Designing an antibody Fv against flagellar protein FlaF

An aspartate on one helix of FlaF, a flagellar protein from Phyllobacterium, marked the site: it faced two arginines of the starting antibody, right beside a hydrophobic patch. Every structure, and every gain, loss or lack of effect described here, was a computational estimate rather than a measurement.

Target: MYQARYDDIMNDGADEARERERSLFDQSIVMLEAARDESGYASKGVEAVYFTSRLWMIVIEDLGSPANGLPPQLRASLISIGLFILRQLEAIRQETSRDYDSIIDITKTIRDGL

Starting Fv: VH: QVQLQQSGSEMARPGASVKLPCKASGDDLDFRRIHWVKQRHGHGPEWIGNINTEKGKTNYAEKFKNKVTLTVDRSSRTVYMHLSRLTSEDSAVYYCTRRSFLSEYYYWGQGTSLTVSS VL: DILMTQTPLSLPVSLGDQASISCRSSQNFVHSDGNIYREWYLQRPGQSPKLLIYKTSERASGVPDRFSGSGSGTDFTLKISRVEAEDLGIYYCFQAYNRIRTFGGGTKLEIK

Numbering runs sequentially along each chain. That aspartate, target D62, formed salt bridges with heavy-chain R32 and R98. Heavy-chain F31 and F101 lay against target L24 and I58, while the light chain reached target D12 and D15. The starting Fv served as the first lead.

1. Heavy-chain K55S/S100A with light-chain N35K/Y37E was predicted to strengthen binding. Light-chain E37 rested against target G13, where the tyrosine had made no steady contact, and K35 grazed target D15. Heavy-chain A100 kept the serine's contact with target N68, and position 55 stayed clear of the target. The new light-chain contacts may have helped, although no change was tested alone. All four were carried forward.

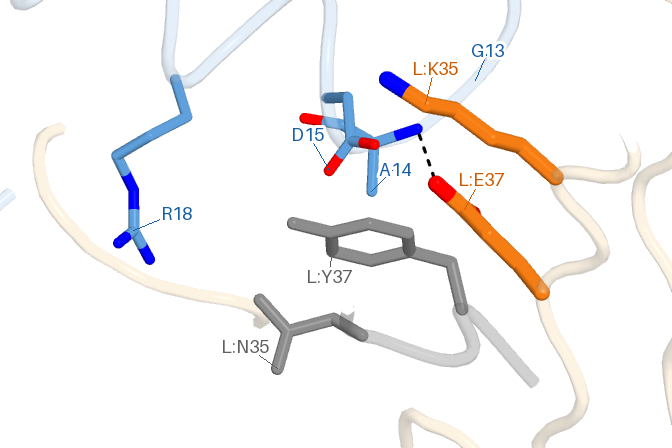
Light-chain Y37E and N35K near target G13, A14 and D15, with old side chains gray, new ones orange and target residues blue. The close-ups each come from a single predicted structure, whose polar contacts are dashed; the discussion ignores those that don't recur across predictions.

2. Heavy-chain Y107W with light-chain Y97S/R101K ranked lower than the current lead. Heavy-chain Y107 had hydrogen-bonded to both the side chain and backbone of target D62 and packed against A67 and N68. Tryptophan kept one bond to D62 but lay against target S65 instead, and the pose shifted. Neither light-chain position had much contact before or after, so the larger ring may have fitted poorly.

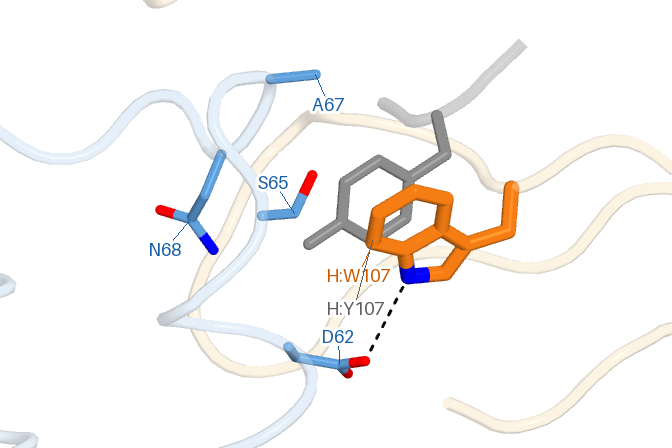
Heavy-chain Y107W beside target D62, S65, A67 and N68.

3. The predicted effect of light-chain A96N/R99G was positive. N96 hydrogen-bonded to the backbone of target N11, which alanine had not reached. G99 gave up the arginine's contacts with target D8 and D12 but bonded to N11 through its own backbone. Heavy-chain R99 also gained a salt bridge with target D12. Removing a long side chain may have let this target loop settle closer, and both changes were kept.

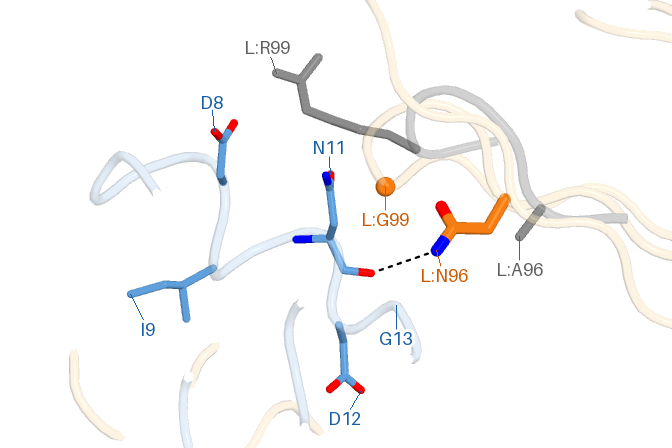
Light-chain R99G and A96N near target D8, N11 and D12.

4. Heavy-chain R32K/R98H was predicted to weaken binding sharply. R98 had formed a salt bridge with target D62, whereas histidine, shorter and mostly uncharged, made no steady contact. R32 had only brushed target I58 and D62, but K32 sat against target R20, placing two positive charges together. The pose shifted, and either the lost bridge or the repulsion could have contributed.

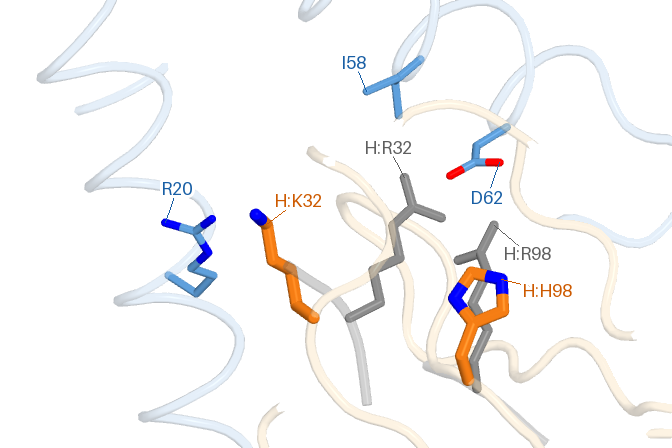
Heavy-chain R32K and R98H with target R20, I58 and D62.

5. Heavy-chain L102I/Y105E/Y107I was predicted to be neutral, so the lead stood. I102 kept the backbone bond to target E21 and the contact with L114, and also reached L70 and L78. Position 105 moved from target G69 to N68. I107 lost both hydrogen bonds to target D62 and touched only A67. Those bonds were apparently dispensable here, perhaps offset by the added hydrophobic packing.

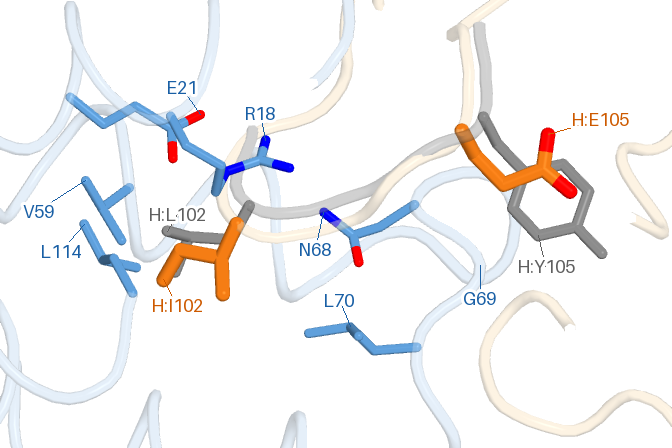
Heavy-chain L102I and Y105E near target E21, N68, G69, L70 and L114.

6. Heavy-chain N59D/L102F/Y105Q with light-chain K35S ranked about level with the current lead and was not adopted. Heavy-chain F102 reached target F25, V59, L63 and L78 as well as L114, although its neighbor F101 lost contact with F25. Heavy-chain D59 settled against target M10, and Q105 against N68. Light-chain S35 exchanged a salt bridge with target E16 for a hydrogen bond to N11. The hydrophobic pocket evidently had room for a ring, but the combination brought no net gain.

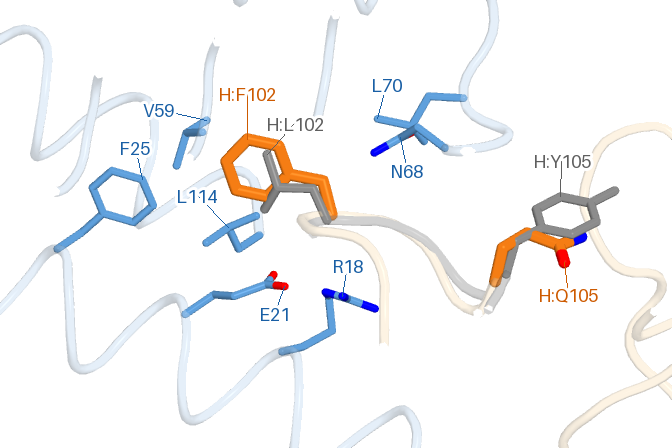
Heavy-chain L102F and Y105Q with target F25, V59, N68 and L114.

7. Predicted affinity was higher with heavy-chain R32Y/R33P and light-chain E58N. Where heavy-chain R32 had made only glancing contacts, Y32 packed against target D12, A17, R20 and E21, hydrogen-bonding to E21 and the backbone of A17. An uncharged ring with a hydroxyl plausibly suited this surface of mixed charge. Heavy-chain P33 added target M10 to the existing D12 contact, while light-chain position 58 remained out of contact. All three changes entered the lead.

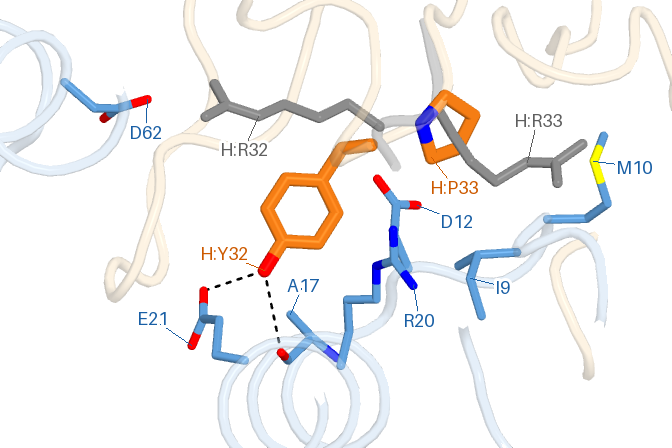
Heavy-chain R32Y and R33P beside target M10, D12, A17, R20 and E21.

8. Heavy-chain L102Y/S103D with light-chain N96D/G99I was predicted to be strongly deleterious. Heavy-chain Y102 still touched target L114 and bonded to the backbone of G113, but D103 lost the serine's hydrogen bond and packing with target N68, bonding to G69 instead. Light-chain D96 lost its bond to target N11, against which I99 now packed. Adding two carboxylates against an already acidic site may have been costly, especially near target D12.

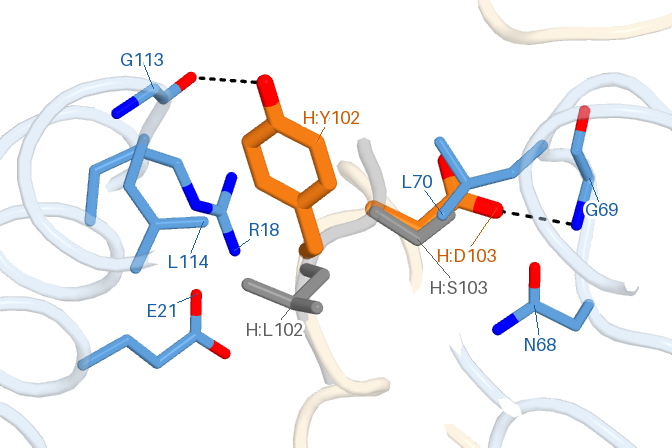
Heavy-chain L102Y and S103D near target N68, G69, G113 and L114.

9. Heavy-chain Y105F with light-chain G99Y left predicted affinity essentially unchanged, and neither was kept. Heavy-chain F105 lay on target G69 just as the tyrosine had, suggesting that the hydroxyl mattered little. Light-chain Y99 packed against target M10 and N11 and bonded to the backbone of D7, whereas glycine had scarcely touched N11. This position could therefore accept bulk, though the extra contacts did not raise the ranking.

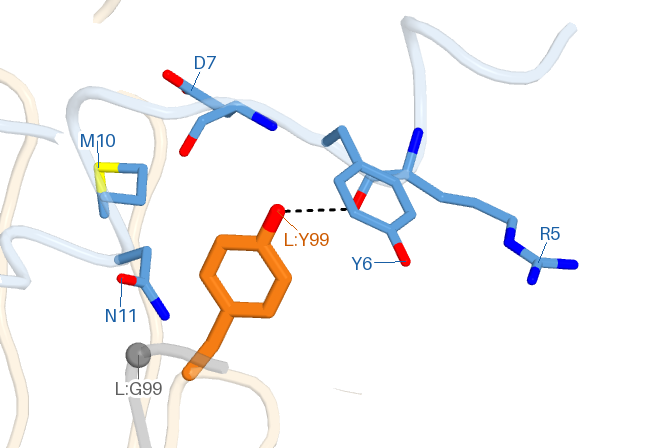
Light-chain G99Y beside target D7, M10 and N11.

10. Heavy-chain R99N with light-chain E37D ranked far lower. Heavy-chain R99 had bonded to the backbone of target D12 and packed against A17. Light-chain E37 had accepted hydrogen bonds from the backbone of target A14 and D15, despite the acidic side chains nearby. Both shorter replacements only skimmed the target. Reach probably mattered at one or both positions, since aspartate kept the glutamate's charge yet lost its bonds.

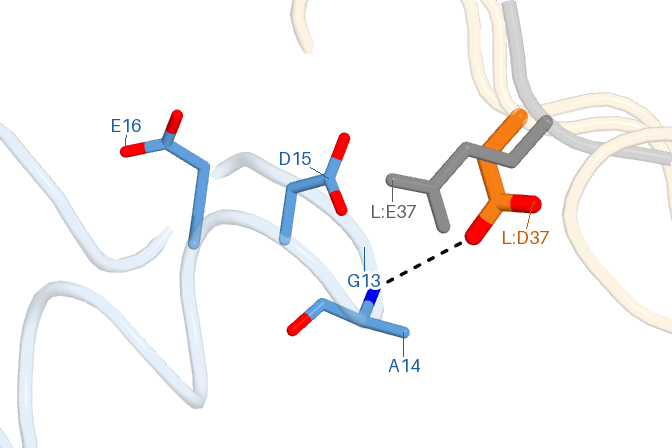
Light-chain E37D near target G13, A14, D15 and E16.

11. The predicted effect of heavy-chain H35Y/K57E with light-chain N98D was negative. Heavy-chain H35 had hydrogen-bonded to target D12, and K57 had lain against target D8 and M10, while light-chain N98 had grazed target N11. None of the replacements held a steady contact, and the pose moved. Tyrosine may have been too large for the histidine's place, and the added negative charges may have been repelled by the acidic loop.

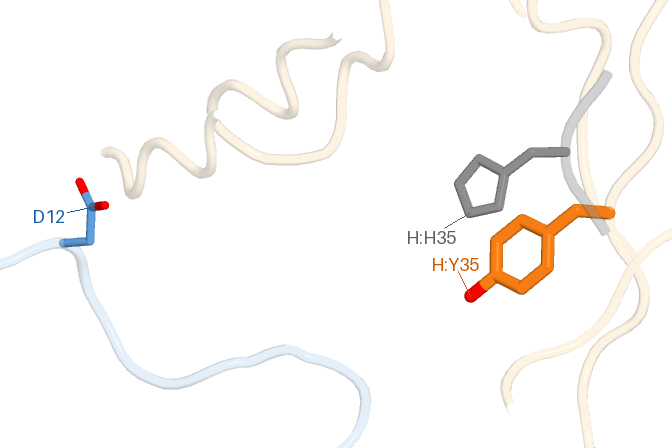
Heavy-chain H35Y beside target D12.

12. Heavy-chain F31Y/P33G/A100V with light-chain E37Y was predicted to weaken binding greatly. Heavy-chain Y31 kept its hydrophobic contacts and bonded to the backbone of target F51, and V100 added contact with target D62. However, G33 lost the proline's packing on target M10 and D12, and light-chain Y37 lost the backbone bonds to target A14 and D15. The pose shifted. These losses, perhaps with the added flexibility of glycine, seemed to outweigh the new contacts.

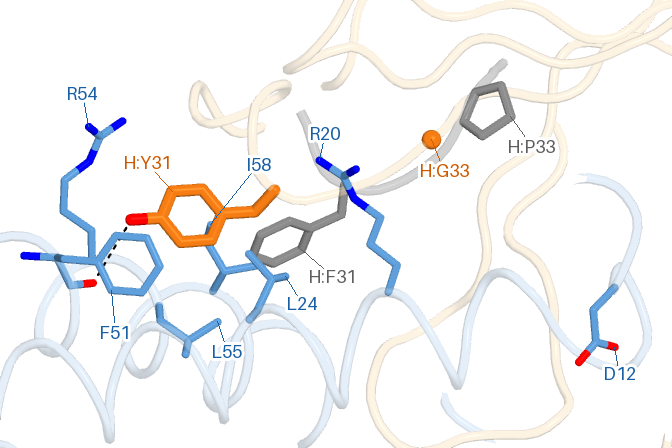
Heavy-chain F31Y and P33G with target D12, R20, L24, F51, L55 and I58.

13. For heavy-chain Y32H/F101M the predicted effect was neutral, and the lead was retained. H32 preserved most of the tyrosine's packing and hydrogen-bonded to target R20 and E21, so a smaller polar ring appeared adequate. M101 kept the backbone bonds to target D62 and N68 but lost the packing on E21, L24, F25 and V59. The contacts did not explain why that loss was tolerated.

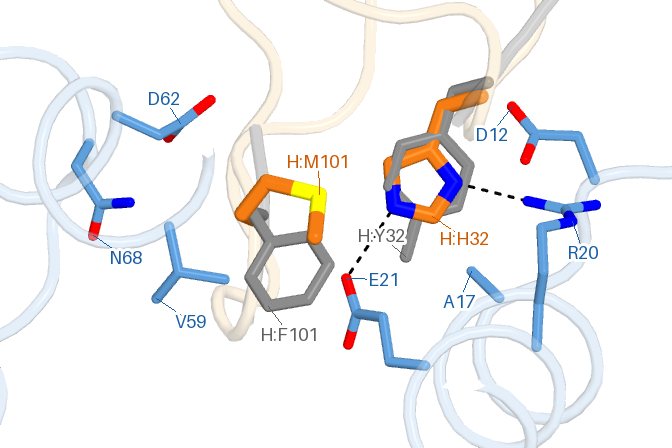
Heavy-chain Y32H and F101M near target R20, E21, V59, D62 and N68.

14. Heavy-chain F31V/L102E/Y107G ranked far below the current lead. The model could not place this candidate reliably, so its contacts were unknown. In the lead, heavy-chain F31 had covered target L24, L55 and I58, L102 had touched target L114, and Y107 had spanned target D62, S65, A67 and N68. Shrinking two aromatic residues while introducing a charge beside a hydrophobic pocket probably removed too much support.

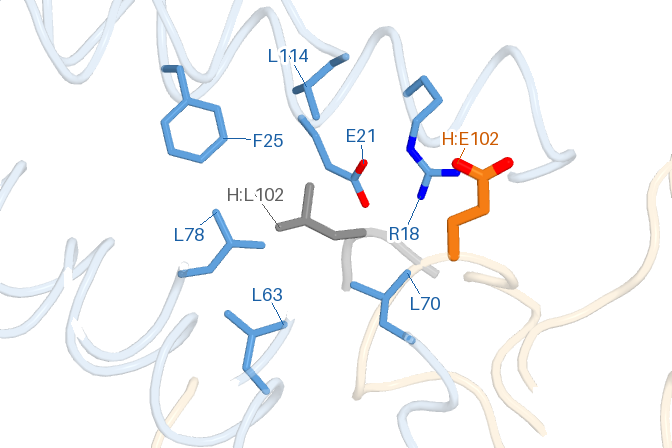
Heavy-chain L102E, laid onto the earlier design's pose, near target E21, F25, L78 and L114.

Candidate 7 was the best design overall, ranking far higher than the start with a confidently predicted interface. It carried heavy-chain R32Y/R33P/K55S/S100A and light-chain N35K/Y37E/E58N/A96N/R99G.

Final Fv: VH: QVQLQQSGSEMARPGASVKLPCKASGDDLDFYPIHWVKQRHGHGPEWIGNINTESGKTNYAEKFKNKVTLTVDRSSRTVYMHLSRLTSEDSAVYYCTRRAFLSEYYYWGQGTSLTVSS VL: DILMTQTPLSLPVSLGDQASISCRSSQNFVHSDGKIEREWYLQRPGQSPKLLIYKTSNRASGVPDRFSGSGSGTDFTLKISRVEAEDLGIYYCFQNYNGIRTFGGGTKLEIK

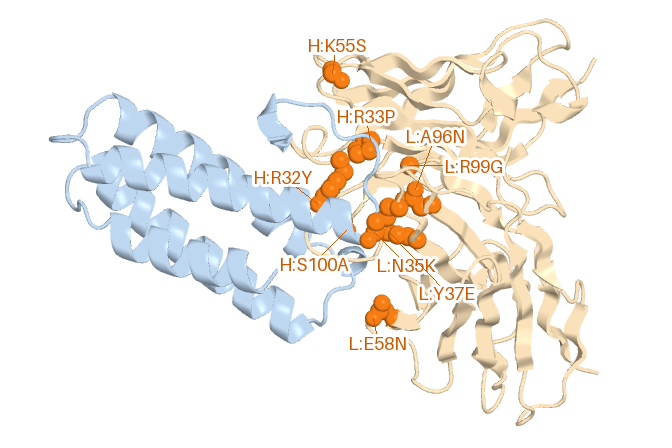
The final complex, with the target pale blue, the binder pale orange and side chains that differ from the start shown as orange spheres.

Because the changes came in groups, the lessons for single positions were inferences. On the target's helices, the predictions favored an arginine at heavy-chain 98 for target D62 and a polar ring, tyrosine or histidine, at heavy-chain 32 for target R20 and E21. They also favored hydrophobic side chains at heavy-chain 31, 101 and 102: phenylalanine at 31, phenylalanine or methionine at 101, and leucine, isoleucine or phenylalanine at 102. Heavy-chain S103 and Y107 held the region around target N68, although isoleucine was tolerated at 107.

Along the target's acidic stretch from D8 to D15, the predictions favored heavy-chain P33, H35, K57 and R99, a neutral hydrogen-bonding residue at light-chain 96, and a glutamate at light-chain 37 long enough to reach the target backbone. Heavy-chain 105 and light-chain 99 were more permissive. The predictions disfavored candidates that shortened these reaching side chains, added acids at light-chain 96 or heavy-chain 57, set a positive charge against target R20, or put a charge into the hydrophobic pocket by target L114.